Mutating a minibinder against a Streptomyces carrier domain

The target was a carrier domain-containing protein from Streptomyces, possibly just one domain of a larger chain. The binder was a helical miniprotein of 89 residues. Every structure and every effect on binding described here came from computation, not from experiment.

Target sequence: MVREWDEHFDGLMRQVLKGLPAGAEIVPDLDLAAQGVDSMAIVELIVQVEETYGIVFPDEAIHPETFATPSALWKAISGQISPERSGEGL

Starting binder sequence: SEEEEDAGLPPEERARRRAERIVRNNPGVRGFIPRLERIIEELIARADNPSESDRANIAIYLPMIPLLKLEDPERGAKYEAILKELLAQ

Computed backbone of the complex, before any changes:
Amino acid sequence: MVREWDEHFDGLMRQVLKGLPAGAEIVPDLDLAAQGVDSMAIVELIVQVEETYGIVFPDEAIHPETFATPSALWKAISGQISPERSGEGL
Amino acid sequence: SEEEEDAGLPPEERARRRAERIVRNNPGVRGFIPRLERIIEELIARADNPSESDRANIAIYLPMIPLLKLEDPERGAKYEAILKELLAQ
């Protein structure tokens, strides 16, 4: 089993994705909105992610594309852990 | 019975109760509320010419307004009205 994200993120995704069969792989480009992840669920996700990884999303990261798919969200998380571009926008 | 009350409630009241449950279930959400307010105030400061990215973000933030209304109903309503006007541009 090869995933682009770690076990902690996988667990968070499984908590937010109600319709996922037990043991099913989470598809990286899964449409989260179609799975019922709305703006309020995004607030819960932001808080849970920030607590889990010890990060704070910049305001610019809180936009529709960041939360469109598991892959997009994971890339945003990874960028905050490894902030190669963090100096550009404040 | 509480679930039955939610099912029969007007949309605003359902949104309020959902916001209450979210804060109860995730206490850290209280720390997000001031950040949401700051984001909204920065969008308002750019109100003369919102970008397409700003409009897309407003679509995410508008449904979060019930969280602001928990702390200050009048201020939450003010932000809601301004965000709706920005989307209409």
């Amino acid at each position: 089993m090869v995933r682009e994200w770690d076990e902690h993120f996988d667990g968070l995704m499984r908590q937010v994705l109600k319709g996922l069969p037990a043991g099913a792989e989470i598809v990286p480009d899964l449409d989260l909105a179609a799975q019922g992840v709305d703006s309020m669920a995004i607030v819960e996700l932001i808080v849970q992610v920030e607590e889990t990884y010890g990060i704070v999303f910049p305001d610019e990261a809180i936009h529709p594309e960041t939360f469109a798919t598991p892959s997009a969200l994971w890339k945003a998380i990874s960028g905050q852990i490894s902030p190669e571009r963090s100096g550009e926008g404040l | 019975s509480e679930e039955e009350e939610d099912a029969g409630l007007p949309p605003e009241e359902r949104a309020r109760r959902r916001a209450e449950r979210i804060v109860r279930n995730n206490p850290g959400v209280r720390g997000f509320i001031p950040r949401l307010e700051r984001i909204i105030e920065e969008l308002i400061a750019r109100a003369d010419n919102p970008s397409e990215s700003d409009r897309a973000n407003i679509a995410i933030y508008l449904p979060m307004i019930p969280l602001l209304k928990l702390e200050d109903p009048e201020r939450g309503a003010k932000y809601e009205a301004i965000l709706k006007e920005l989307l209409a541009q």

The site on the target centered on a helical stretch from S39 to E51, where greasy M40, V43, I46 and V47 lay among the acids D38, E44 and E50. Beside it, a segment from V56 to F67 offered another acid, D59, and the nonpolar I62 and P64. The binder faced this surface with helices 2, 3 and 4 and a connecting loop. Mutations always refer to the binder, and each candidate was built on and compared with the template, the best design up to that point.

N26→H + M64→W was likely a setback. In the binder's loop, histidine kept the hydrogen bond to target E44 but lost the one to Q48. On helix 4, tryptophan added contacts with target I42 and I62 and bonded to the S39 backbone, while binder I60 and Y61 lost their backbone hydrogen bonds. The bulky ring may have displaced its neighbors.

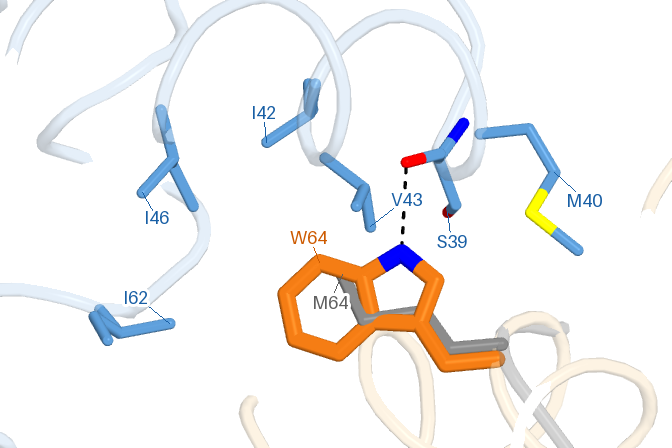
M64→W near target S39, V43 and I62, with the old side chain gray, the new one orange and target residues blue. Throughout, dashed lines are the polar contacts of just the one model drawn; the discussion ignores those that don't recur across predictions.

With I22→A + N57→Q, the predicted grip neither tightened nor loosened. Alanine on helix 2 still reached target M40 and E44, and glutamine on helix 4 exchanged packing on target P64 for a bond to the D59 backbone. Binder N26 lost both hydrogen bonds, but binder R18 gained a salt bridge to target E44, so the changes may have canceled.

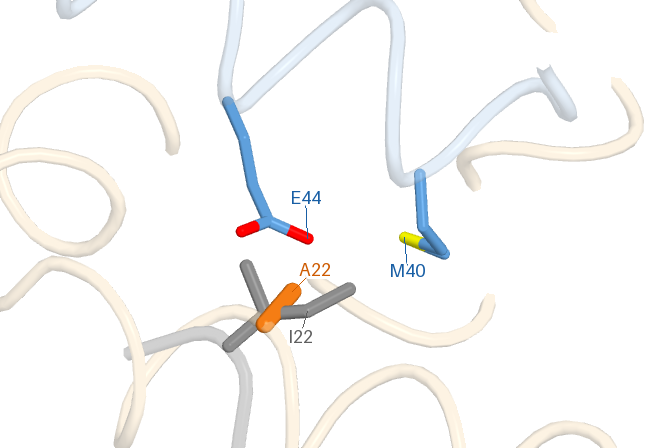
I22→A beside target M40 and E44.

Once F32→Y + I39→L was introduced on helix 3, the binder was predicted to hold more loosely. Tyrosine added target V47 to its contacts, and leucine still lay against target D59 and I62. Binder Y61 lost its bond to the target I62 backbone, while binder R35 gained a salt bridge to D59. This mixed picture did not explain the decline.

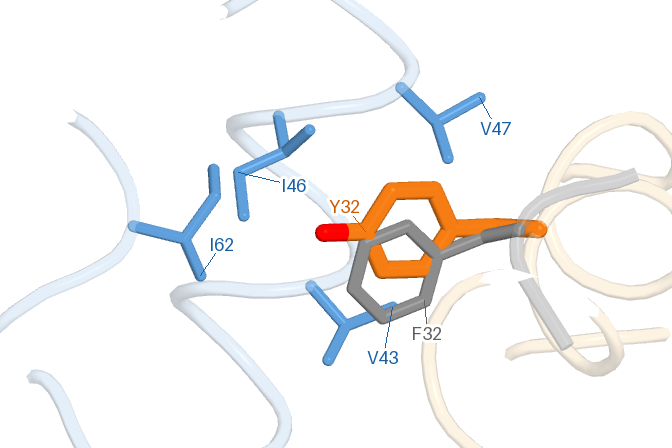
F32→Y among target V43, I46, V47 and I62.

R35→G + A59→S sharply decreased the computed affinity. The arginine on helix 3 had formed a salt bridge with target E50 and a hydrogen bond to the F57 backbone; glycine made neither and also tends to destabilize helices. Binder position 59 only grazed target S39 before and after, making the arginine's removal the likelier cause.

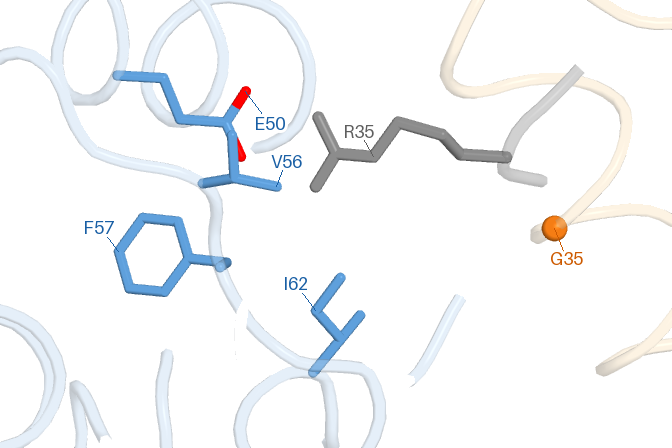
R35→G opposite target E50 and F57.

In the modelled complex, I22→L + N26→K + F32→Y + I60→G bound less favorably than the template. Leucine lost touch with target M40, and lysine traded two hydrogen bonds for a salt bridge to target E51. Tyrosine reached target I62, but glycine on helix 4 gave up packing on target P64. The new contacts apparently could not cover the losses.

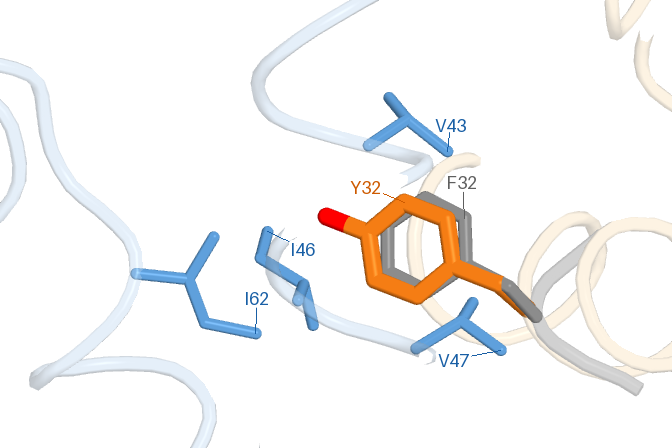
F32→Y facing target V43, I46, V47 and I62.

F32→M + R35→I + I39→N + L67→F was probably a step backward for binding. Methionine shifted from target V43 toward V47, and neither isoleucine nor asparagine found a steady partner. On helix 4, phenylalanine covered target M40 and V43 as leucine had. The losses thus clustered on helix 3, again including the link to target E50.

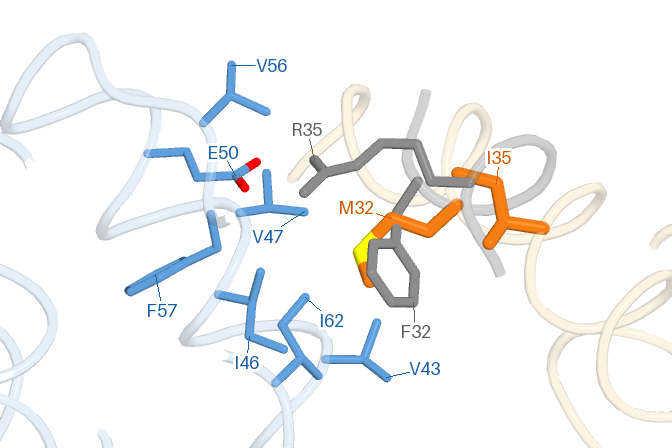
F32→M and R35→I near target V43, I46, E50 and F57.

The modelled grip of I39→H + I60→M + P63→F + L67→F stayed about the same. Histidine and F67 of the binder preserved their predecessors' contacts. Methionine extended the packing at position 60 from target P64 to I62 and H63, whereas the ring at 63 only brushed target S39, where proline had packed. A gain and a loss may have balanced.

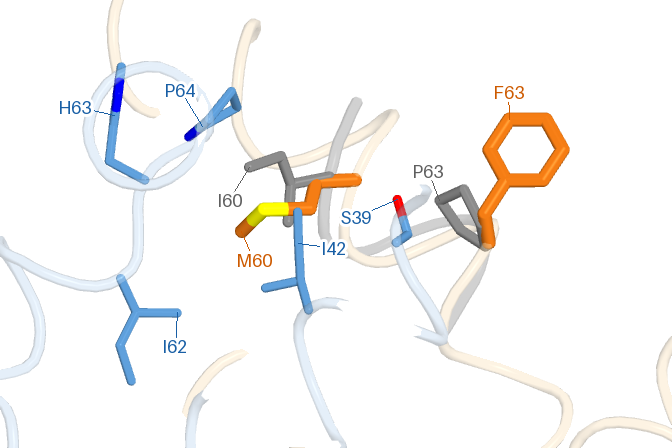
I60→M and P63→F around target S39, I62, H63 and P64.

With R18→Q + R38→F + A56→I + L67→M in place, the binder was expected to hold far more loosely. Two salt bridges disappeared, from helix 2 to target D38 and from helix 3 to target D59. Isoleucine gained packing on target P64 and methionine retained M40 and V43, but nonpolar contact seemed a poor substitute for both charges on this acidic surface.

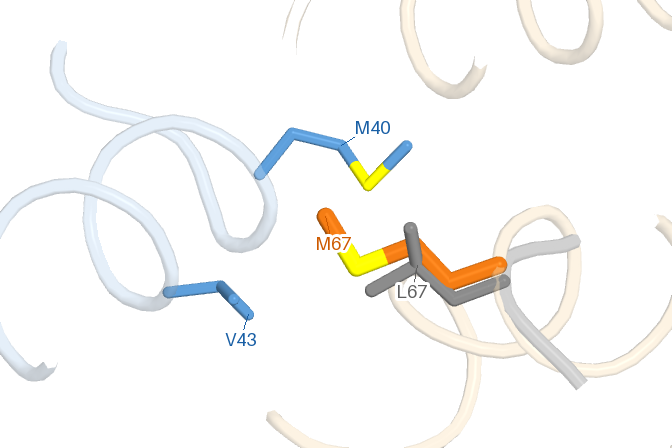
L67→M against target M40 and V43.

I22→L + V29→S + M64→V + L67→A greatly reduced the predicted affinity. Leucine and valine still packed on the target, but serine on helix 3 let go of target V43 and V47, and alanine let go of M40 and V43. The binder shifted and lost further hydrogen bonds, suggesting that it needed bulk over this greasy strip to stay seated.

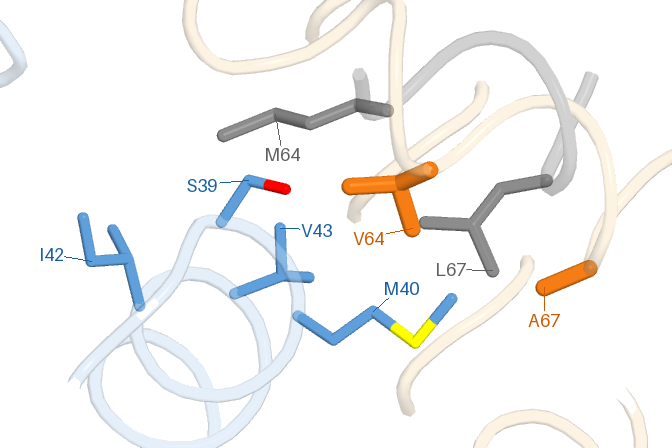
M64→V and L67→A near target S39, M40, I42 and V43.

In simulation, R35→P + A56→E bound much less favorably than the template. Proline forfeited the bonds to target E50 and F57, and its lack of a backbone NH may have strained helix 3. Glutamate on helix 4 found no partner and brought negative charge toward an already acidic target.

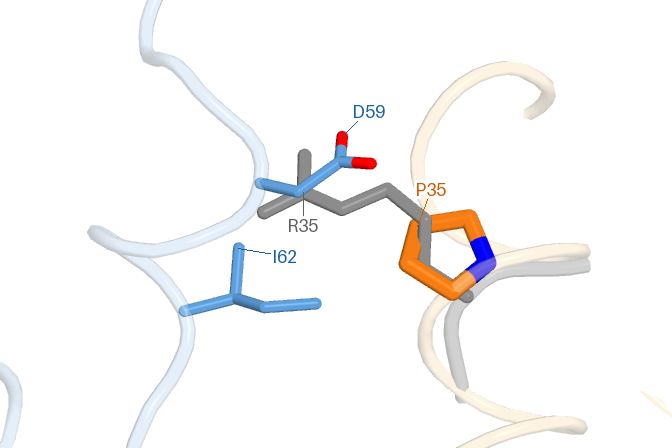
R35→P near target D59 and I62, with the old binder laid onto the new pose.

R18→L + I39→M was likely an improvement, and it became the template. Leucine gave up the salt bridge to target D38 and hardly met M40, while binder Y61 lost its hydrogen bond. Methionine packed on target D59 and I62 just as isoleucine had. Its flexible chain may have fitted better, but the contacts did not account for the gain.

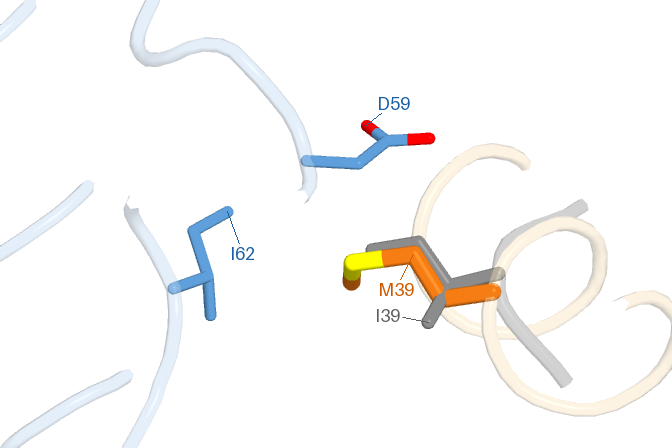
I39→M against target D59 and I62.

With G28→Q + M39→H + E42→P + I60→S, the computed grip loosened greatly. Glutamine remained at the fringe, near target V47 and E51, and histidine added a bond to the target D59 backbone. Proline removed a like charge near D59 but placed a helix breaker in helix 3, and serine lost the packing on target P64. Either could have outweighed the gains.

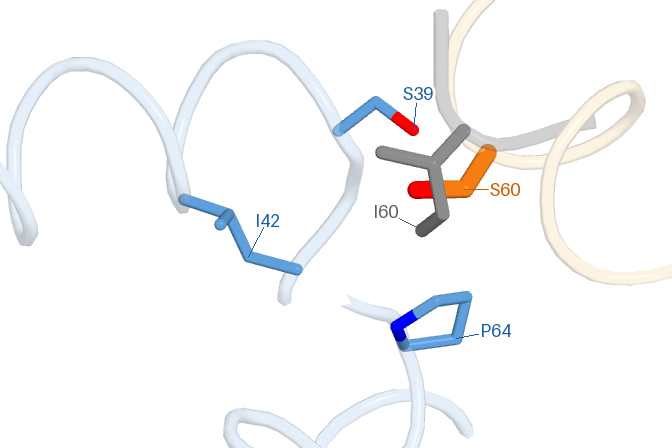
I60→S near target S39, I42 and P64.

Once L18→R + E42→K + I60→F + G76→A was introduced, the binder was predicted to hold more tightly, and this candidate became the template. Arginine restored the salt bridge to target D38, and lysine turned a repulsion with target D59 into another. Phenylalanine spread across target I42, I62, H63, P64 and F67, where isoleucine had packed only on P64. Alanine on helix 5 made no steady contact. Charge matching and fuller packing plausibly both helped, though neither was tested alone.

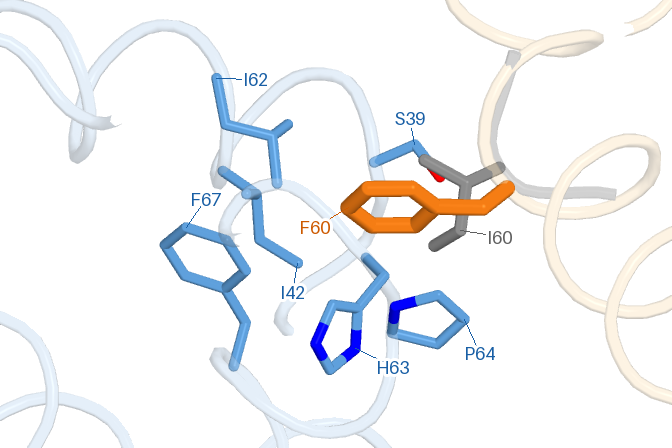
I60→F among target S39, I42, I62, H63, P64 and F67.

M39→N + F60→E + M64→H + L67→V drastically lowered the computed affinity, and the binder could no longer be placed reliably on the target. New contacts were therefore unknown. Four side chains that had covered target M40, V43, I62 and their neighbors became polar or smaller, which probably dismantled the hydrophobic center of the interface.

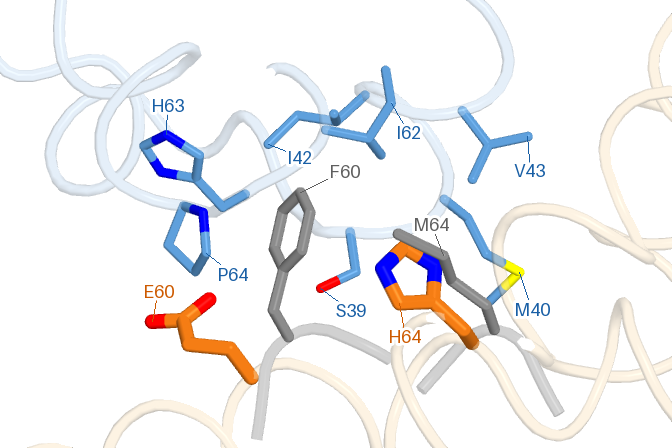
F60→E and M64→H with target S39, V43, I62 and P64, in an uncertain pose.

In the modelled complex, I22→F + V29→S bound far less favorably than the template. Phenylalanine added contact with target V43, but serine left V43 and merely skimmed V47, and binder N26 lost its hold on target E44. Serine at 29 had now twice accompanied a large drop, consistent with a need for a nonpolar side chain there.

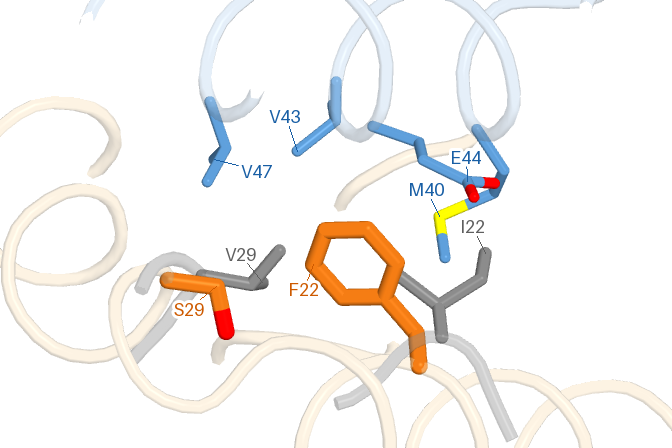
I22→F and V29→S along target M40, V43, E44 and V47.

R18→K + R35→N was likely a loss for binding. Lysine preserved both the salt bridge to target D38 and the packing on M40. Asparagine, shorter than arginine and uncharged, reached neither target E50 nor the F57 backbone, which pointed once more to binder position 35.

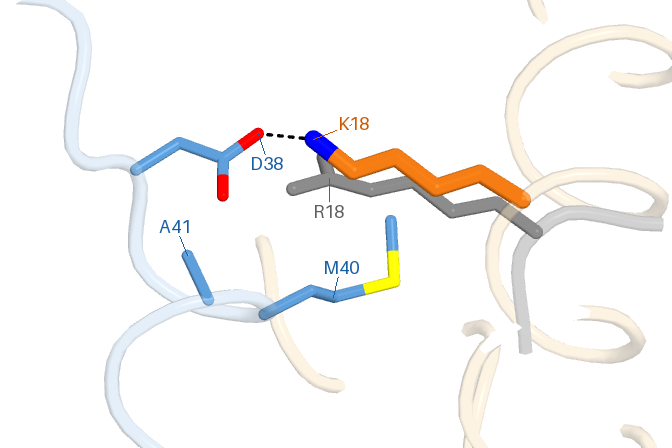
R18→K beside target D38, M40 and A41.

The predicted grip of I22→F + F32→A + R38→Q + A56→F weakened severely. The new rings at 22 and 56 gained packing on target V43 and P64, respectively. However, alanine abandoned target V43 and I46, glutamine lost the salt bridge to target D59, and binder N26 lost both hydrogen bonds. Bulk at the edges apparently could not replace these anchors.

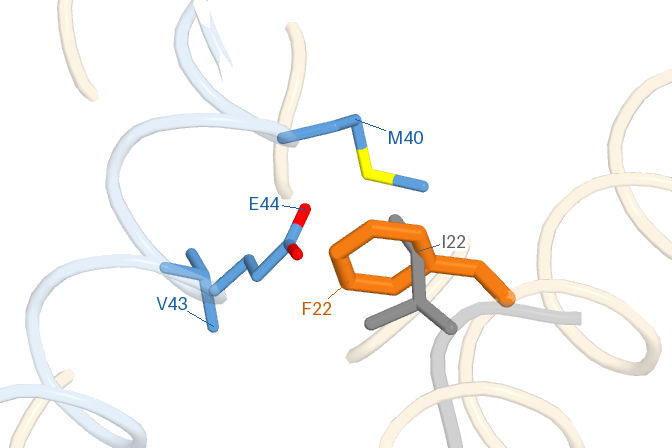
I22→F over target M40, V43 and E44.

Carrying R18→Y + N26→L + K42→A + F60→V, the binder was expected to hold more loosely. Tyrosine and alanine dropped the salt bridges to target D38 and D59, and leucine replaced hydrogen bonds to target E44 and Q48 with packing. Valine kept only target P64 of the ring's five packing partners. Any of these losses could have contributed.

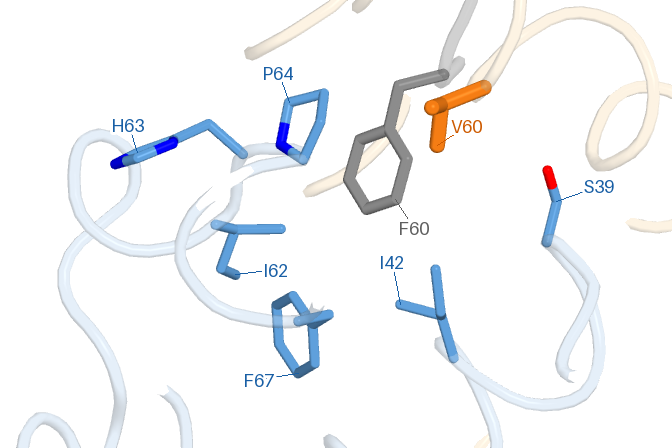
F60→V facing target I42, I62, H63, P64 and F67.

N57→L + F60→Y left the computed affinity essentially unchanged, and the template was kept. Leucine on helix 4 settled against target H63. Tyrosine retained target H63, P64 and the backbone bond to S39, but lost I42, I62 and F67. Either the leucine compensated or those contacts were not all essential.

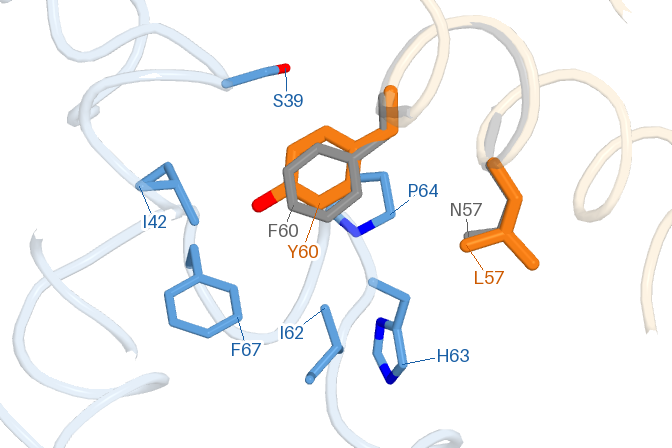
F60→Y and N57→L around target I62, H63, P64 and F67.

The best design overall carried I39→M + E42→K + I60→F + G76→A, with R18 back as it began. It had a confidently modelled interface and was predicted to bind better than the starting design.

Final binder sequence: SEEEEDAGLPPEERARRRAERIVRNNPGVRGFIPRLERMIEKLIARADNPSESDRANIAFYLPMIPLLKLEDPERAAKYEAILKELLAQ

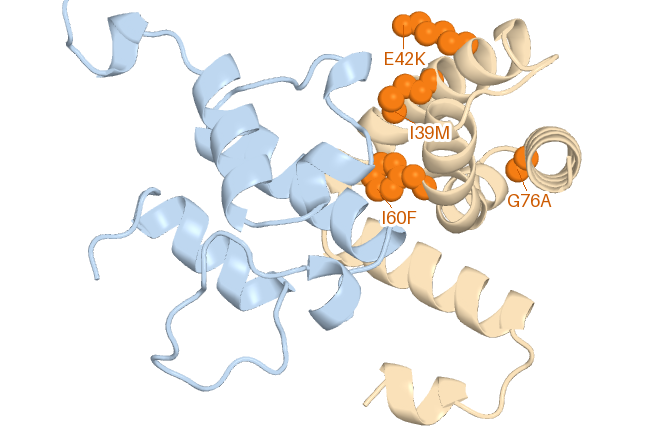
The final complex, with the target pale blue, the binder pale orange and side chains that differ from the start as orange spheres.

For this target, the predictions favored a hydrophobic center bordered by positive charge. Binder V29, F32, M64 and L67 covered the target strip of M40, V43, I46 and V47, methionine suited position 39 against target I62, and a large nonpolar or aromatic side chain suited position 60 near target P64. At the border, every candidate that replaced binder R35, the partner of target E50 and F57, fared worse. The predictions also favored binder R38 and K42 facing target D59, and N26 bonding to target E44 and Q48. Binder R18 paired with target D38 but appeared less essential.

The modelled results argued against small or polar residues at binder positions 29, 32, 60 and 67, acids facing the target, and proline or glycine in place of the contact residues of helix 3. Because mutations always came in groups, these preferences remained inferences from recurring patterns.